# Nanobody mutations at a helical surface of a ChlI/MoxR AAA lid domain

The nanobody covers a largely helical surface of its target, a ChlI/MoxR AAA lid domain-containing protein. Methionine, leucine and isoleucine form a small hydrophobic patch there, with polar and acidic side chains close by. All structures and binding outcomes here are computed predictions, and none has been measured in an experiment.

Target sequence: MQRVYEGINESVCTKIEIDDINRARDVVNDIHMEEKILDYIITIIQATRNPDEHKLDMSHLISFGASPRASIWLGKAAKAHAFLNSRGYVTPQDVKYLAPDVLRHRIILSYEAEAEGITTDDVIDNVLERIEVP

Starting nanobody: EVQLVESGGGLVQPGRSLTLSCAASGFTFSKRAMGWYRQAPGKQRELVAAINNEGTKYIDSVRGRFTISRDNAKNSIYLQMNSLRPEDTALYYCARLFGSSIYGMSVGYWGQGTQVTVSS

The two are predicted to dock like this:
Amino acid sequence: MQRVYEGINESVCTKIEIDDINRARDVVNDIHMEEKILDYIITIIQATRNPDEHKLDMSHLISFGASPRASIWLGKAAKAHAFLNSRGYVTPQDVKYLAPDVLRHRIILSYEAEAEGITTDDVIDNVLERIEVP
Amino acid sequence: EVQLVESGGGLVQPGRSLTLSCAASGFTFSKRAMGWYRQAPGKQRELVAAINNEGTKYIDSVRGRFTISRDNAKNSIYLQMNSLRPEDTALYYCARLFGSSIYGMSVGYWGQGTQVTVSS
Repeated sequence: MQRVYEGINESVCTKIEIDDINRARDVVNDIHMEEKILDYIITIIQATRNPDEHKLDMSHLISFGASPRASIWLGKAAKAHAFLNSRGYVTPQDVKYLAPDVLRHRIILSYEAEAEGITTDDVIDNVLERIEVP
Repeated sequence: EVQLVESGGGLVQPGRSLTLSCAASGFTFSKRAMGWYRQAPGKQRELVAAINNEGTKYIDSVRGRFTISRDNAKNSIYLQMNSLRPEDTALYYCARLFGSSIYGMSVGYWGQGTQVTVSS
């Protein structure tokens, strides 16, 4: 999210106006996302909430998975990443690249996970490895 | 898909040496903690040695006799087992730990195992 604003206006001599921000937001919102990429995002979020249903043996490590609303934020972040890379469409790599940044603070670990030194990034990395890439 | 393939097991006499190998694929090898576990007949699977980018860990019964190492270029870990004893007889498993810490004990993936038998 923050990199999208700075990526749009990286010129040190150029002031960013509110209209420039609104225009960039509109362009990012229009970035194409195939239904299979949206399904991929949703599946990633669901895997943090119900890991056993995705053959991930980590339910004992997670107190609360990412809220379903996180799929909206990951979708928006992935579109912004595609925009910053001069593309009009989202790829699975955009999703995978942004997933840690979006999800890191939306997953709550169990006491067992903390005692073992497991991080939310560890959880996210294991989810991303397991979920089939469209 | 994560795959771990062990090799190098066999039947050896006490006091001899073996080297176990584990070829890994399907993940970013250099970022994960890896380990060797063993399961003797009738016993629970136990850690033998673990390795990450920062160091190694061994159980007391193998310290000084076994050495874990890794080769990021070959996506492989090894267990050099010296001065083998009958008590080392077990099915040895390659494991990728859940996280990057060698002190956390959650295993994410197991290999199929390679048998080591130390007998006269």

Numbering runs sequentially along each chain and follows no antibody scheme. In the starting nanobody, CDR3 places F98 on the target's M58, L61 and I118, and S106 beside its E116. The binder's R32 in CDR1 and R96 in CDR3 both form salt bridges with target E129. Each mutant is made from, and compared with, the working design, meaning the best design so far.

## F98I

F98I, in CDR3, is predicted to improve binding and enters the working design. Isoleucine keeps the packing against target M58, L61, I118 and N126 and the backbone hydrogen bond to N126, but gives up contact with D122 and V123. Binder S106 now also rests against target L61. The smaller, branched side chain may let the loop settle better.

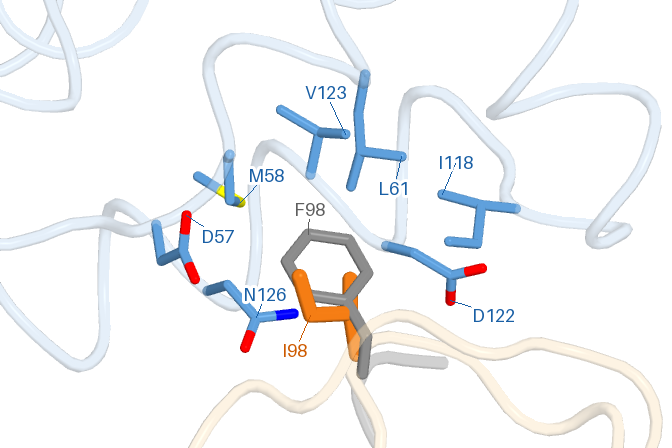
F98I beside target M58, L61, I118 and N126, with the old side chain gray, the new one orange and target residues blue. The close-ups each come from a single predicted structure, whose polar contacts are dashed; only those that persist from model to model count as bonds in the text.

## M105L

M105L leaves predicted binding about the same, so methionine stays. Either residue at this CDR3 position hydrogen-bonds to target E116 through its backbone, which probably explains why exchanging similar hydrophobic side chains matters little.

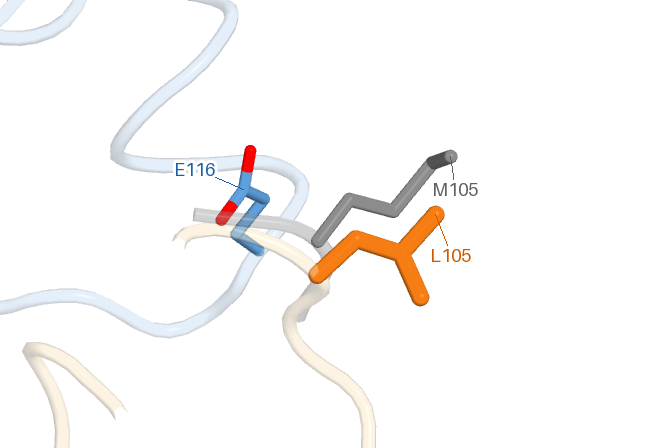
M105L next to target E116.

## F27H and S106F

With F27H and S106F, the nanobody is a far poorer predicted binder, and neither is kept. In the working design, F27 of CDR1 only grazes target E129, whereas S106 hydrogen-bonds to target H60 and E116 and lies against L61. The mutant cannot be placed reliably on the target. Position 106 has more to lose, but this pair cannot separate the two effects.

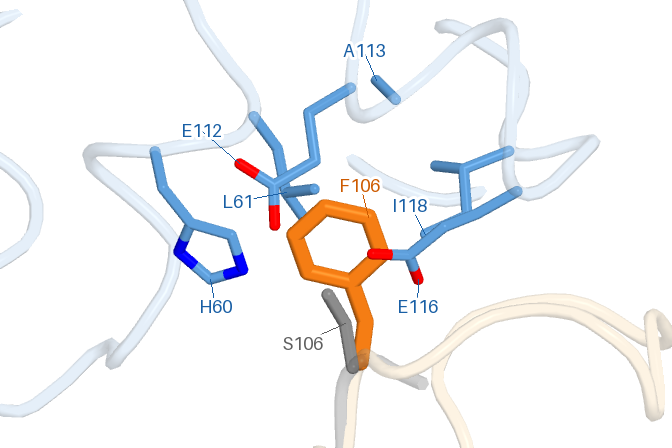
S106F overlaid on the earlier design's pose, near target H60, L61 and E116.

## R96D

R96D is predicted to impair binding severely and is dropped. The binder's arginine makes a hydrogen bond to target N126 and a salt bridge with E129; with aspartate, no dependable complex emerges. A short, negative side chain would presumably fall short of these partners and be repelled by the glutamate.

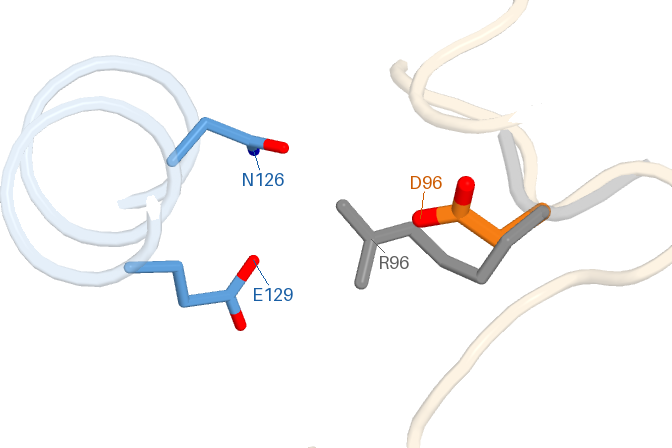
R96D superimposed on the earlier design's pose, with target N126 and E129.

## G99S

G99S is far inferior by the score, so glycine remains. This CDR3 residue just brushes target I118 and D122, and the mutant's position on the target is uncertain. Such light contacts do not explain the loss. Perhaps the loop needs glycine's backbone freedom, or lacks room for a side chain.

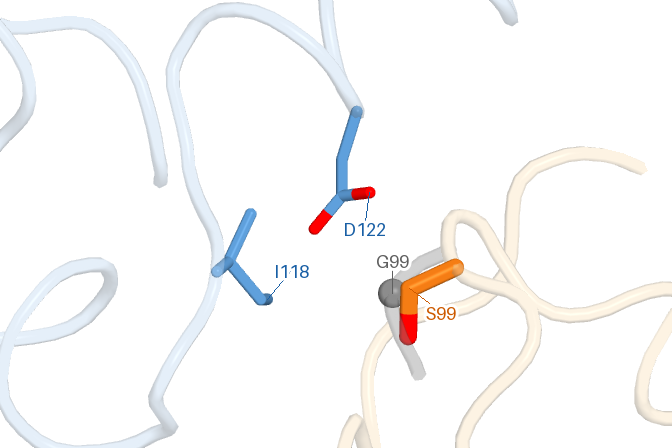
G99S with target I118 and D122.

## G104R and Y109K

Together, G104R and Y109K in CDR3 are predicted to diminish binding greatly, and both are discarded. Binder G104 sits at the edge of target E116, while Y109 leans on target R130. The mutant has no trustworthy binding geometry. Lysine may be repelled by that arginine, or losing glycine may strain the loop; either could be responsible.

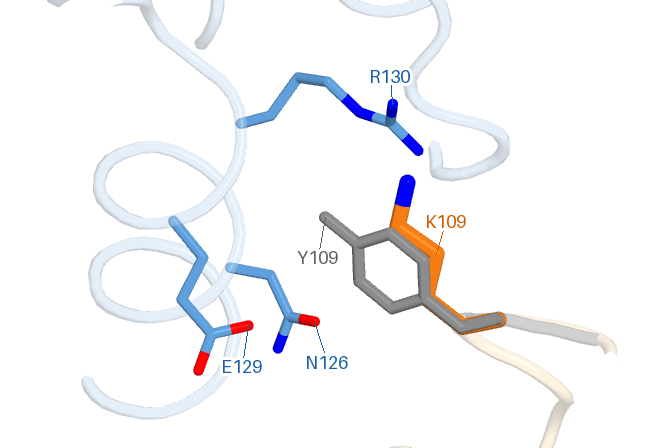
Y109K laid onto the earlier design's pose, beside target N126, E129 and R130.

## S106F

The single mutant S106F is predicted to bind far more weakly and is set aside. Phenylalanine lacks the hydroxyl that serine offers to target H60 and E116, and no reliable complex is found. Its ring is probably also too large for the space beside target L61. This mutation alone is thus enough to account for the earlier loss alongside F27H.

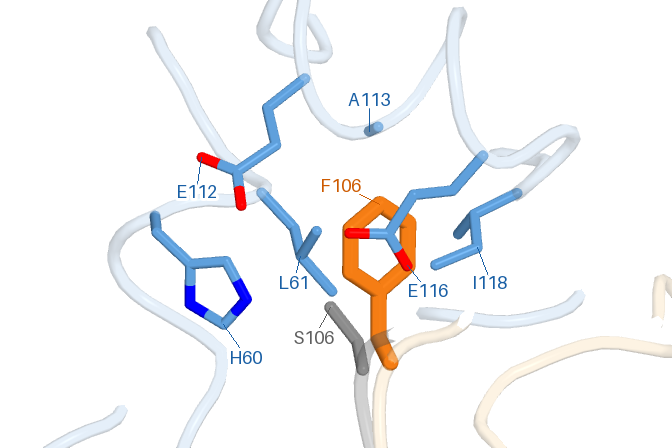
S106F placed on the earlier design's pose, among target H60, L61, E116 and I118.

## R96L and I98V

Combining R96L with I98V gives a much poorer predicted binder, leaving the working design unchanged. The mutant's binding mode is unresolved. Leucine cannot reproduce arginine's polar bonds to target N126 and E129, and valine offers less surface than isoleucine to target M58, L61 and I118. Their separate costs are unknown.

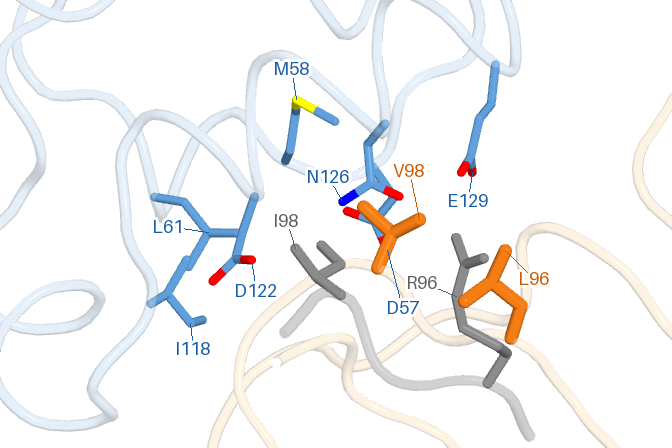
R96L and I98V with target M58, L61, I118, N126 and E129.

## F27H and Y103R

F27H with Y103R is predicted to boost binding, and both are carried forward. Binder position 27 skims target E129 with either residue. In CDR3, Y103 has no consistent partner, whereas R103 lightly meets target A115 and E116. Binder S101 also gains a hydrogen bond to the backbone of target E116. A positive charge near that glutamate is a plausible benefit, although neither mutation is tested alone.

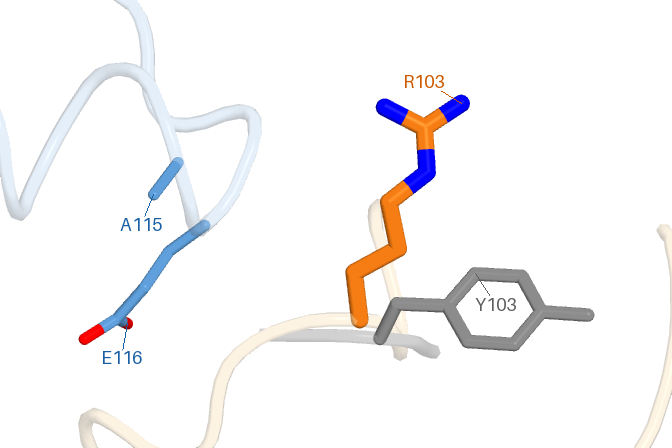
Y103R beside target A115 and E116.

## R32Y

R32Y is superior by the score and joins the working design. Arginine's salt bridges with target D125 and E129 give way to glancing tyrosine contacts with D125, N126 and E129. Meanwhile, binder K31 forms a salt bridge with target D125, and binder R103 settles against target E116. These neighboring gains may outweigh the lost charge pairs.

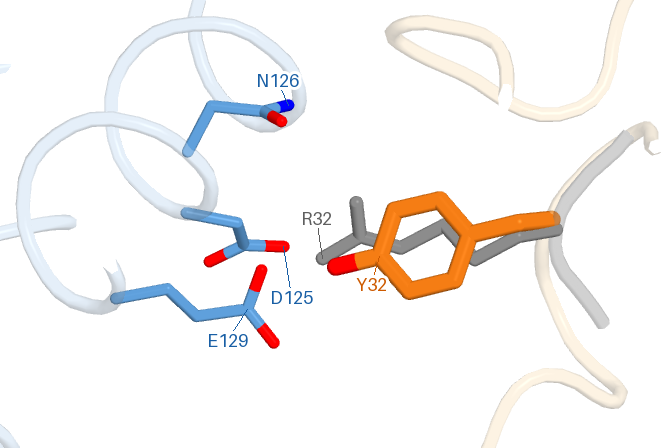
R32Y near target D125, N126 and E129.

## S101R and S106N

The mutant carrying S101R and S106N is predicted to bind much more weakly and is not retained. Binder R101 still lies against target G117 but loses serine's hydrogen bond to the E116 backbone. Binder N106 keeps hydrogen bonds to target H60 and E116 and touches I118 as well as L61, yet its own backbone bond to E116 disappears.

Elsewhere, binder I98 loses its packing against target L61 and I118, while Y109 gains hydrogen bonds to the target backbone at N126 and R130. This suggests that one or both mutations shift CDR3 partly off the hydrophobic patch, at a cost the new bonds do not repay.

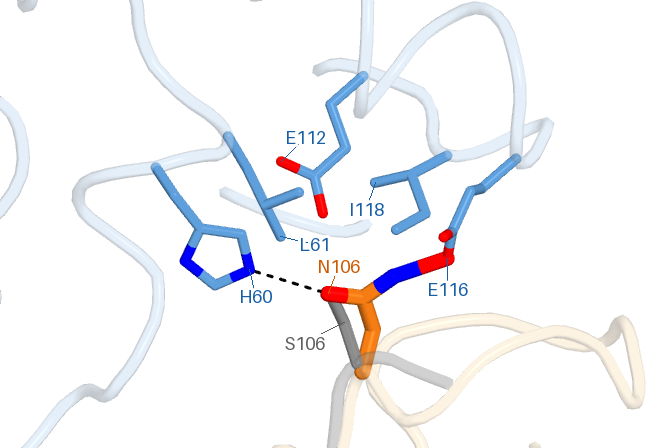
S106N among target H60, L61, E116 and I118.

## S106T

S106T is predicted to impair binding, so serine stays. Threonine preserves the contacts with target H60, L61 and E116 and adds packing against H60, while binder I98 gains packing against target N126. The contacts alone do not explain the decline, though the extra methyl group may crowd a snug site.

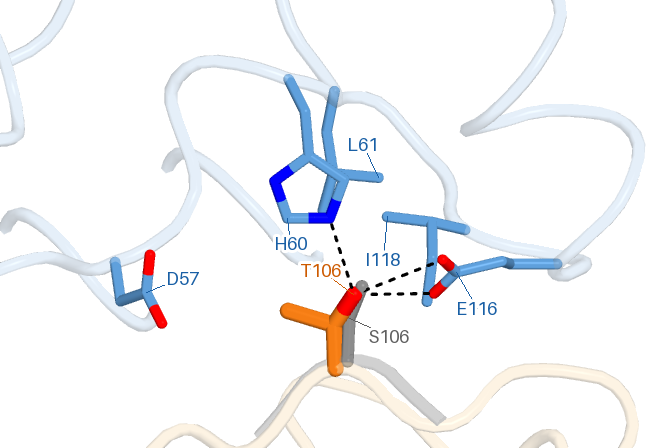
S106T beside target H60, L61 and E116.

## R96Q and I98Q

R96Q plus I98Q is far inferior by the score, and neither is adopted. No convincing bound arrangement emerges. Glutamine at binder position 96 cannot form the salt bridge to target E129, and at 98 it would bring a polar amide to target M58, L61 and I118. Either mismatch could contribute.

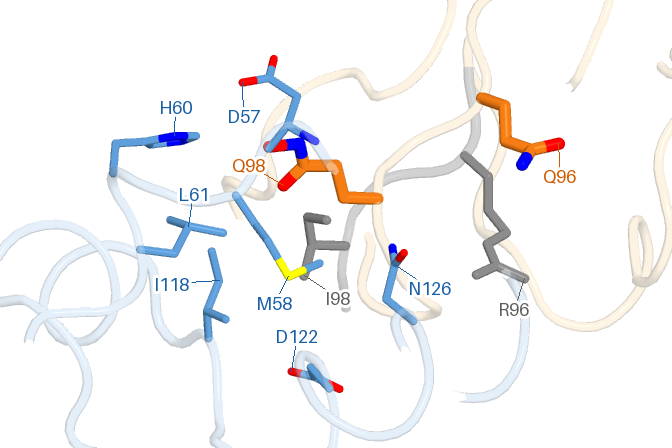
R96Q and I98Q with target M58, L61, I118 and N126.

## I98S and S101Y

Pairing I98S with S101Y is predicted to diminish binding sharply, and the working design stands. Where this mutant would sit is unclear. Serine probably cannot cover the target's hydrophobic patch as isoleucine does, and tyrosine may be too bulky where binder S101 meets target E116 and G117. The two effects remain entangled.

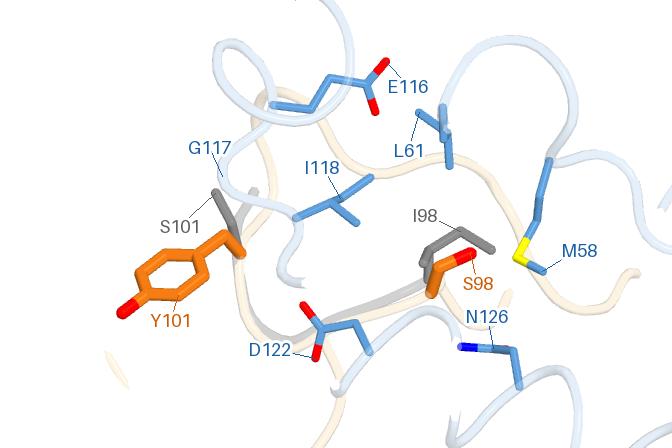
I98S and S101Y overlaid on the earlier design's pose, with target M58, L61, E116, G117 and I118.

## H27F and R103K

H27F and R103K yield a better predicted binder, and both are kept. The restored phenylalanine grazes target E129 as histidine does, and lysine lies against target E116 as arginine does. These unchanged contacts reveal neither the reason for the gain nor which mutation supplies it.

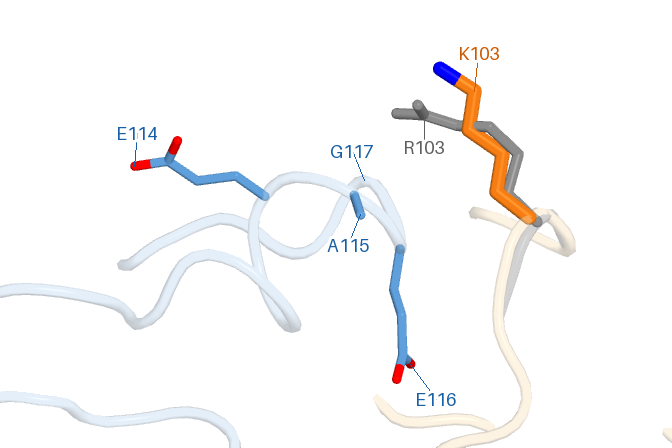
R103K near target A115, E116 and G117.

## The resulting design: R32Y, F98I and Y103K

The best design of the series differs from the start by R32Y, F98I and Y103K. It is a far better predicted binder, and its interface is modelled with confidence.

Final sequence: EVQLVESGGGLVQPGRSLTLSCAASGFTFSKYAMGWYRQAPGKQRELVAAINNEGTKYIDSVRGRFTISRDNAKNSIYLQMNSLRPEDTALYYCARLIGSSIKGMSVGYWGQGTQVTVSS

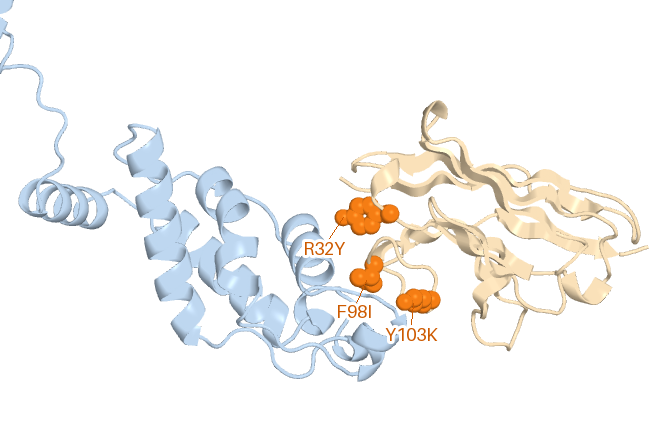
The whole final complex, with the target pale blue, the binder pale orange and the side chains that differ from the start as orange spheres.

## What this target wants from a binder

The predictions favor an interface carried mainly by CDR3. At binder position 98, isoleucine suits the target's M58, L61 and I118 better than phenylalanine does. Position 96 calls for a long, positive arginine reaching target N126 and E129. At 106, a small serine is preferred for bonding to target H60 and E116. Glycine is best retained at binder position 99, while 105 accepts methionine or leucine.

Around this core, the favored design sets K31 against target D125, K103 against target E116, S101 against target E116 and G117, and Y109 against target E129 and R130. Tyrosine is preferred to arginine at binder position 32, despite making no salt bridge.

The predictions argue against a negative charge at binder position 96, serine at 99 and added bulk at 106. Neutral residues at 96, smaller or polar ones at 98, large ones at 101, and positive ones at 104 and 109 also look unfavorable, although that evidence comes only from paired mutations.